# Nanobody replacements against a helical face of RimO

A glutamate at the end of a helix marked this site, where the nanobody's CDR2 and CDR3 loops converged. The target was the N-terminal MTTase domain of RimO, the ribosomal protein uS12 methylthiotransferase, from Cytophaga hutchinsonii. None of these nanobodies was made or assayed; all structures and binding effects are predictions.

Target sequence: TKVNIVTLGCSKNLVDSENLLTQLRGNGIEAEHESKNDNSNVVVINTCGFIDNAKQESIDTILRYIDAKENGLIDKIYVSGCLSQRYKDDMEREMPQVDAFFGSNELPAILKKFRA

Starting nanobody: EVQLVESGGGVVQPGGSLRLSCAASGFTFSTRAMYWYRQAAGIERELIASITRTGRTDYVDSVKGRFTISRDNSENTMYLQMNSLRAEDTGLYYCASLPIALEEPSAEDLDYWGQGTLVTVSS

This is the structural model for those sequences.
Amino acid sequence: TKVNIVTLGCSKNLVDSENLLTQLRGNGIEAEHESKNDNSNVVVINTCGFIDNAKQESIDTILRYIDAKENGLIDKIYVSGCLSQRYKDDMEREMPQVDAFFGSNELPAILKKFRA
Amino acid sequence: EVQLVESGGGVVQPGGSLRLSCAASGFTFSTRAMYWYRQAAGIERELIASITRTGRTDYVDSVKGRFTISRDNSENTMYLQMNSLRAEDTGLYYCASLPIALEEPSAEDLDYWGQGTLVTVSS
């Protein structure tokens, strides 16, 4: 398992992503933040929805990874952050290819996906 | 520049039909949820039809069975086929858009709007 963390939006999301990266690596999971390579099989997308441009960028990013998953290039997509927190039910309905949605303060729940 | 441009409005007799178009430019049309709203004089805009990026549709009860929303992603265009028109269908018809489909979005939720096309059902 190799995880790529993709961060969108503000500095709080960046800090959350770096915390997640540190904890993944501390648990022996190979992970990168903003990897330039397509060799990861799991992506965590930390989203932003405070302004329209950030919302659009977050949705476009998720859809690009959904396409990658449908073509067999990645296995799992996890989405977190404030856009996910605000629109979780709508996103689950419209994006069933995403394996799980998490709110902006649910780092421990994300980590559980990699431990059991 | 983002643009949504409606066309196809006009004057029609009760029982008649019109087909509205909403031409989109300046953004990736195929990934967006699209909506038709209408506004009768003195009334707030009301949502009448929606279509998701994958083509799922929903309608307000007053237009079900009479109106059909559709999209053509190759032409960046959404349509509203309006049949069996009634006097109460008179109003200004707007297209609108969101990056993700919401159930029953309020007008304040929508980030892209057209200027509207007028439909008048005479008598």

Numbering runs sequentially along each chain and follows no antibody scheme. The glutamate, target Glu94, formed a salt bridge with binder Arg56 and, through its backbone, a hydrogen bond with binder Arg53. CDR3 lay across target Ile59, Tyr87 and Met91, while CDR1 met target Gln56 and Leu63. Each mutant was built from the running best, initially this starting design, and compared with it.

## The hydrophobic patch and Glu94

R53V with I100L was expected to hurt badly. Binder Arg53 had rested on target Leu63 while bonding to the Glu94 backbone, and binder Ile100 had sat among target Ile59, Met91, Glu94 and Met95. Valine's side chain cannot make that bond, but the mutant had no reliable placement, leaving the cause open.

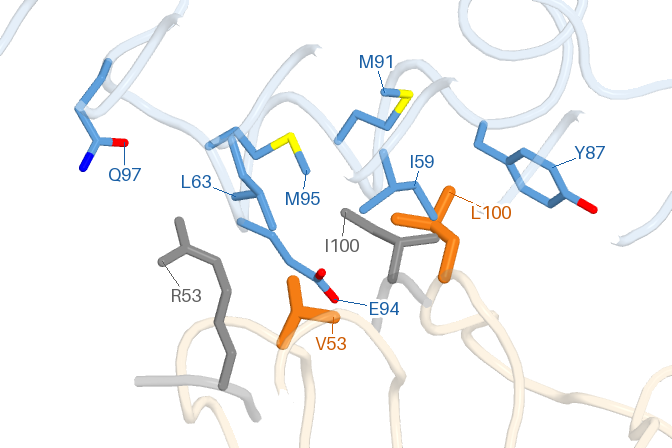
R53V and I100L near target Ile59, Leu63, Met91 and Glu94, with old side chains gray, new ones orange and target residues blue. Dashes in these pictures mark polar contacts in a single prediction; the text goes by what most predictions agree on, which may be fewer bonds.

The T31Y and R56P mutant was far less likely to bind, by the model. Its position on the target was uncertain. Tyrosine added bulk where binder Thr31 had touched target Leu63, while proline removed the charge that paired with target Glu94 and may have distorted CDR2.

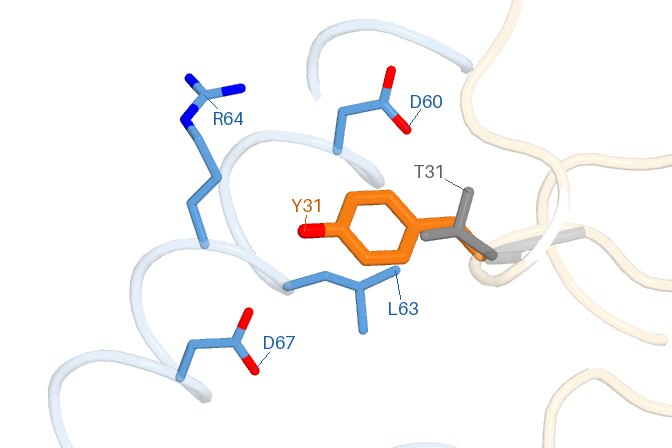
T31Y beside target Asp60, Leu63, Arg64 and Asp67.

Pairing I100L with D111L was also expected to hurt severely, and gave no dependable complex. Binder Asp111 had lacked steady target contacts, so suspicion fell on position 100, where leucine's different branching might fit the hydrophobic patch poorly. I100L was never tried alone, however.

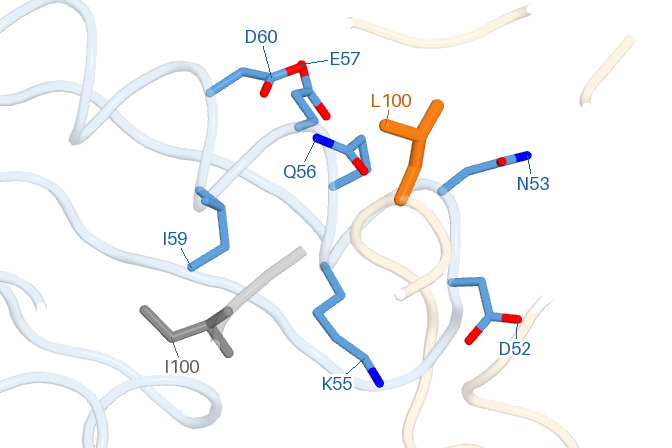
I100L, with the mutant laid onto the earlier design's pose, near target Lys55, Gln56, Ile59 and Asp60.

## Around Tyr87, Asp90 and Arg93

T52S with A107L was expected to help, and became the running best. Binder position 52 only grazed target Glu94 before and after, and position 107 had no steady contact either way, suggesting an indirect effect on loop shape. Binder Asp109 gained a hydrogen bond to target Tyr87. Binder Glu103 stopped packing against target Arg93 and made a backbone hydrogen bond to target Asp90, although this brought their negative charges close.

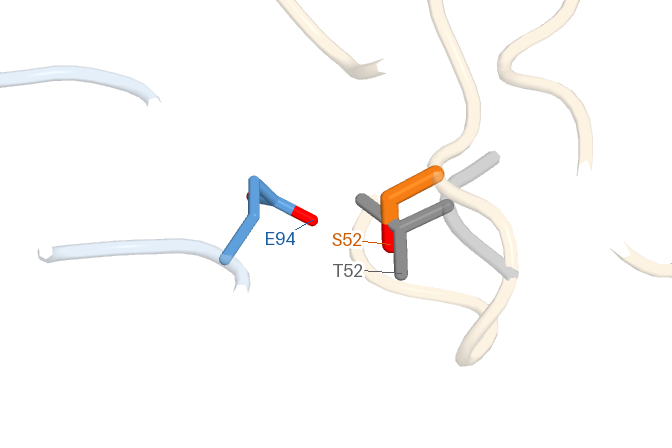
T52S next to target Glu94.

By the model, R32G with L102Y made binding much less likely. Glycine removed the side chain that had hydrogen-bonded to target Gln56, and tyrosine put a larger ring where binder Leu102 had fitted against target Tyr87 and Asp90. No trustworthy structure emerged to separate the two effects.

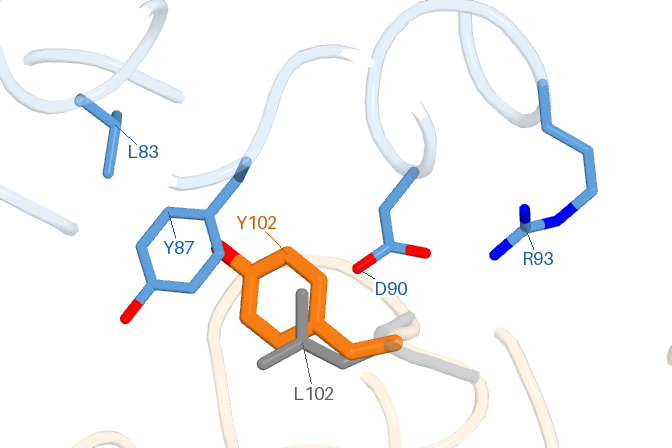
L102Y among target Leu83, Tyr87, Asp90 and Arg93.

R32K and D109L together were expected to hurt greatly, and the mutant could not be placed with confidence. Lysine kept the charge at binder position 32 but shortened its reach toward target Gln56. Leucine could make neither Asp109's salt bridge to target Arg86 nor its hydrogen bond to target Tyr87, plausibly the larger loss.

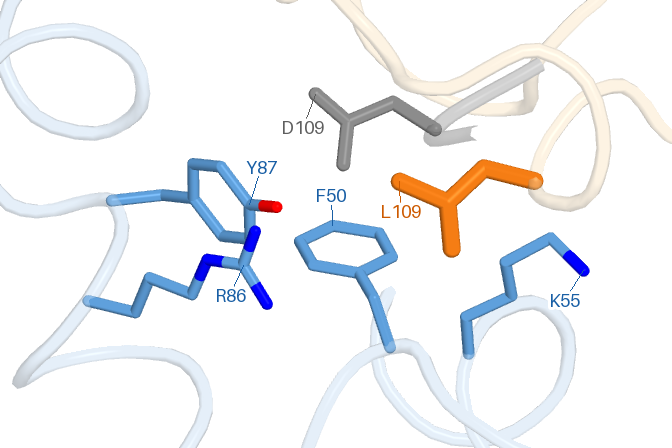
D109L near target Phe50, Lys55, Arg86 and Tyr87.

With R53I and D109W, modelled binding was again far less likely, and the pose was unresolved. Both replacements exchanged a charged anchor for a hydrophobic group, probably forfeiting the bonds to the target's Glu94 backbone on one side and its Arg86 and Tyr87 on the other.

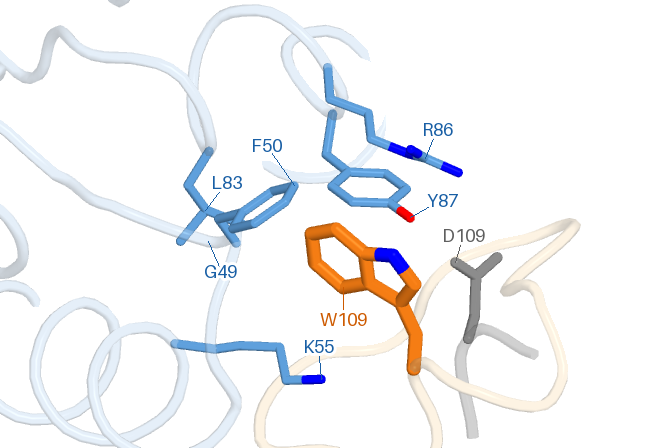
D109W near target Phe50, Leu83, Arg86 and Tyr87.

The L98S and E103R mutant was more likely to bind, by the model, and both replacements were carried forward. Binder Ser98 gave up a faint contact with target Lys55. Binder Arg103 kept the backbone bond to target Asp90 without glutamate's repulsion, and lay against target Arg93 despite their like charges, where Glu103 had formed a salt bridge. Binder Asp58 gained a salt bridge to that arginine, and binder Asp109 packed against target Tyr87. Charge relief may have contributed, but neither replacement was isolated.

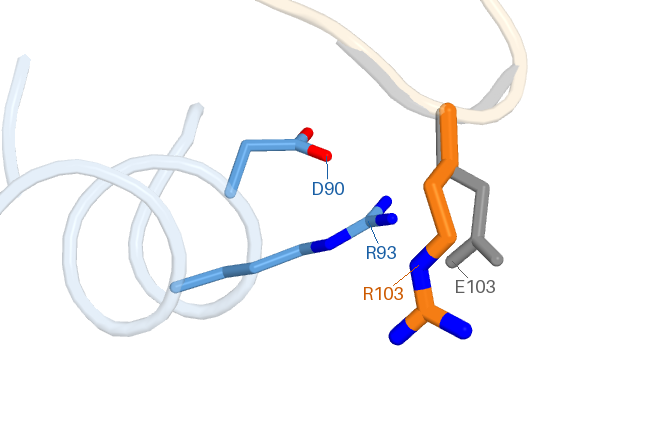
E103R beside target Asp90 and Arg93.

## Ile59, Leu83 and the surrounding contacts

P99L alone was expected to help, and joined the running best. Proline had touched target Lys55, Gln56 and Ile59; leucine left Gln56 and reached Leu83, which suggested a better hydrophobic fit. Binder Ile100 traded contact with target Glu94 for Tyr87, binder Thr31 took over Arg32's hydrogen bond to target Gln56, and binder Arg53 bonded to the Glu94 backbone. The salt bridge from binder Asp58 disappeared.

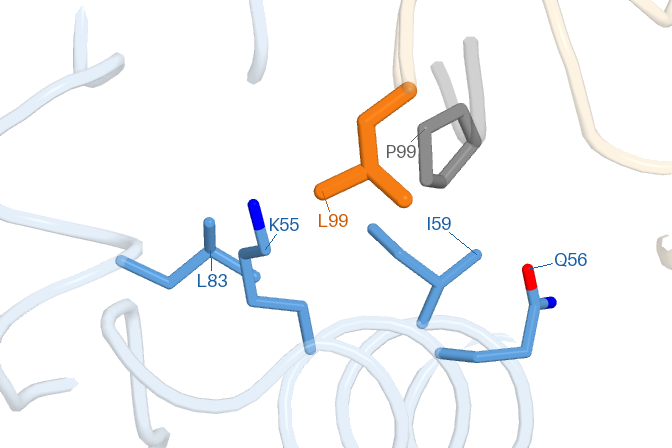
P99L among target Lys55, Gln56, Ile59 and Leu83.

L99H with D111Q made binding less likely, by the model. Histidine retained target Lys55 and Ile59 but touched Tyr87 instead of Leu83, while binder position 111 went from brushing target Lys55 to brushing Asp52. New hydrogen bonds from binder Arg32 and Tyr112, to target Gln56 and Asp52 respectively, apparently did not compensate.

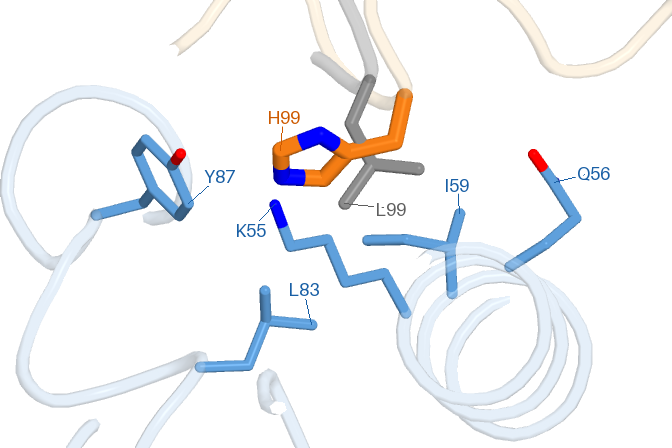
L99H among target Lys55, Ile59, Leu83 and Tyr87.

T31E combined with R103K was expected to hurt. Binder Glu31 kept the hydrogen bond to target Gln56, but left Ile59 and pressed against Asp60, a likely source of repulsion. Binder Lys103 preserved the backbone bond to target Asp90 but lost the packing on Arg93. Either change could have been costly.

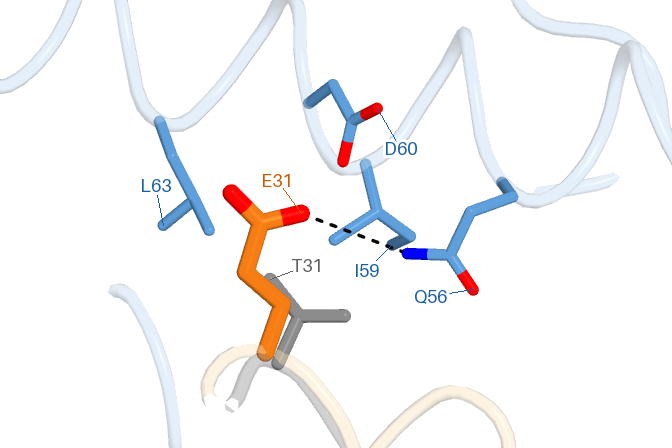
T31E beside target Gln56, Ile59, Asp60 and Leu63.

The model rated the I100R and R103Y mutant far less likely to bind, and found no convincing placement. Binder Ile100 had nestled among target Ile59, Tyr87, Asp90 and Met91, a largely nonpolar setting that probably disfavored arginine. Tyrosine simultaneously replaced the side chain lying against target Arg93.

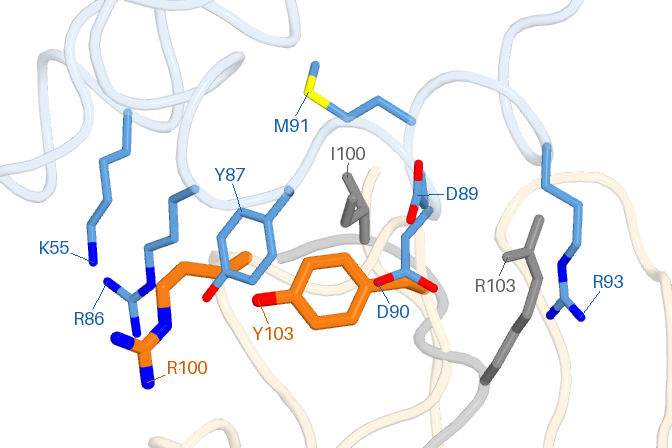
I100R and R103Y, with the mutant laid onto the earlier design's pose, near target Tyr87, Asp90, Met91 and Arg93.

R53K by itself was expected to hurt sharply. Arginine had spanned target Leu63 and the Glu94 backbone, whereas lysine held no steady contact. Binder Thr31 also lost target Gln56 and Leu63, and binder Leu99 lost target Leu83. Positive charge was evidently insufficient here; arginine's length and flat, hydrogen-bonding guanidinium group seemed to matter.

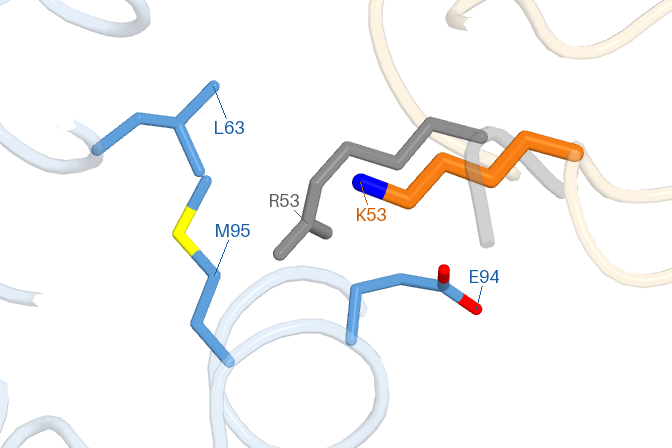
R53K near target Leu63, Glu94 and Met95.

L99R with R103K left the nanobody much less likely to bind, by the model. Binder Arg99 abandoned target Leu83 for a hydrogen bond to Gln56 and a salt bridge with Asp60, while binder Lys103 again lost target Arg93. The hydrogen bonds from binder Thr31 and Arg53 vanished too, so the new salt bridge may have come at the expense of the wider fit.

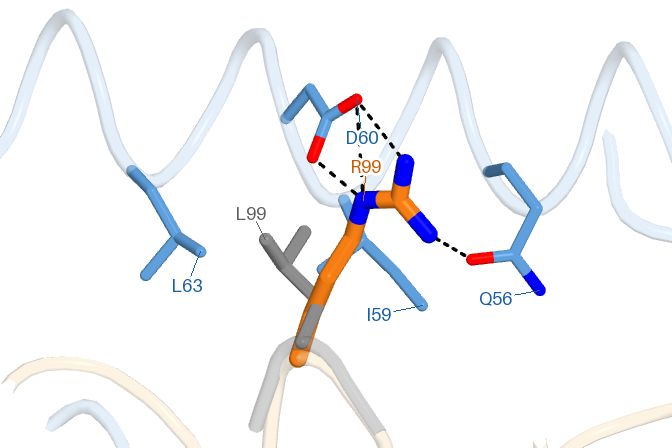
L99R, with the old binder laid onto the new pose, near target Gln56, Ile59, Asp60 and Leu63.

The reversion L99P, together with A101G, was expected to hurt. Proline only skimmed target Lys55, Gln56 and Ile59 and missed Leu83, and glycine lacked the methyl group of binder Ala101, which had rested on target Glu94. Binder Ile100 shifted from target Tyr87 and Asp90 toward Glu94 and Met95. Both replacements plausibly loosened CDR3's packing.

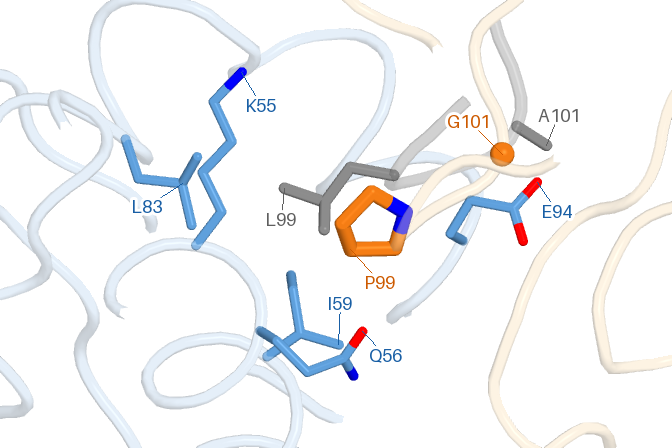
L99P and A101G near target Lys55, Ile59, Leu83 and Glu94.

## The polar edges at Gln56 and Asp90

T28S was expected to make little difference, and was not kept. Serine sat against target Gln56, which threonine had only brushed, while binder Asp111 came near the like-charged target Asp52.

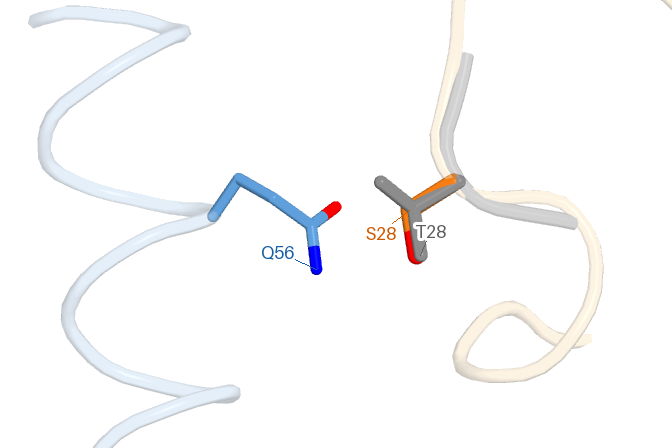
T28S next to target Gln56.

For R103H with D111Y, the model made binding far less likely. Histidine kept the backbone bond to target Asp90 but lost Arg93, and tyrosine turned a marginal contact with target Lys55 into packing and a hydrogen bond. Binder Arg32 gained a salt bridge to target Asp60, yet binder Leu99 came away from target Ile59 and Leu83. The lost packing may have outweighed the polar gains.

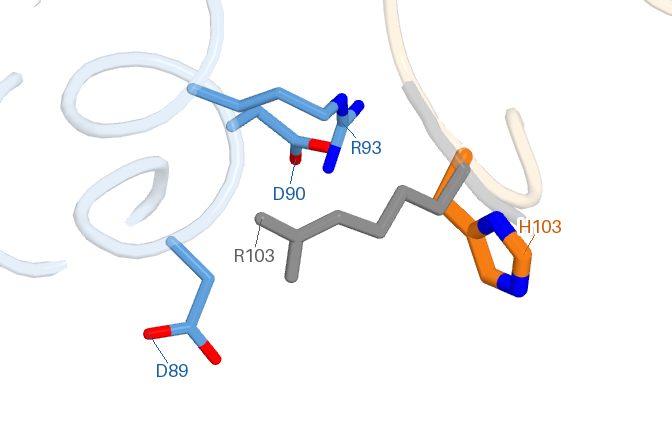
R103H beside target Asp89, Asp90 and Arg93.

The T31H mutant was about as likely to bind as the running best, by the model, so threonine stayed. Histidine hydrogen-bonded to target Asp60 instead of Gln56, keeping Leu63 but not Ile59. Binder Arg32 picked up the Gln56 bond, perhaps offsetting binder Leu99's loss of target Leu83.

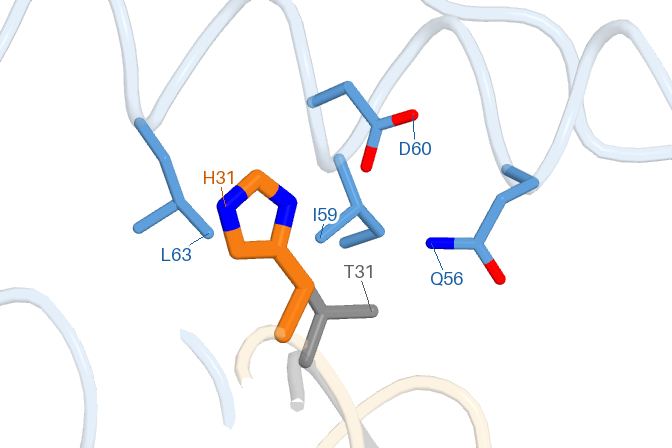
T31H beside target Gln56, Ile59, Asp60 and Leu63.

## The whole interface

The best design overall carried T52S, L98S, P99L, E103R and A107L. By the model, it was far more likely to bind than the start, and its interface was confidently predicted.

Final nanobody: EVQLVESGGGVVQPGGSLRLSCAASGFTFSTRAMYWYRQAAGIERELIASISRTGRTDYVDSVKGRFTISRDNSENTMYLQMNSLRAEDTGLYYCASSLIALREPSLEDLDYWGQGTLVTVSS

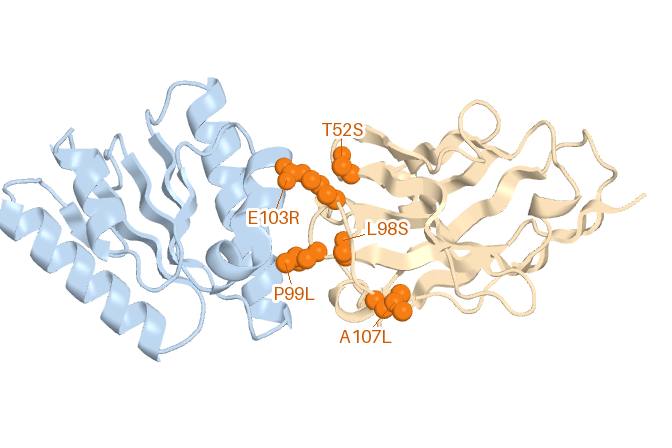
The final complex, with the target pale blue, the binder pale orange and the side chains that differ from the start as orange spheres.

The predictions favored an aliphatic center in CDR3: binder Leu99 reaching target Ile59 and Leu83, binder Ile100 among target Ile59, Tyr87 and Met91, and binder Ala101 and Leu102 against target Glu94 and Tyr87 respectively. Around it they favored arginine at binder position 53 for the Glu94 backbone, arginine at 56 for that glutamate's charge, arginine at 103 beside target Asp90 and Arg93, and aspartate at 109 for target Arg86 and Tyr87. Binder position 31 accepted threonine or histidine. The evidence was firmest for Arg53 and Leu99, which single replacements isolated; the other anchors were inferred from contacts and paired replacements.

The predictions argued against charged or polar side chains at binder positions 99 and 100, an acid facing target Asp60, hydrophobic substitutes for the charged anchors, and even lysine in place of binder Arg53. Extra hydrogen bonds and salt bridges did not improve predicted binding when the hydrophobic center lost contact in exchange.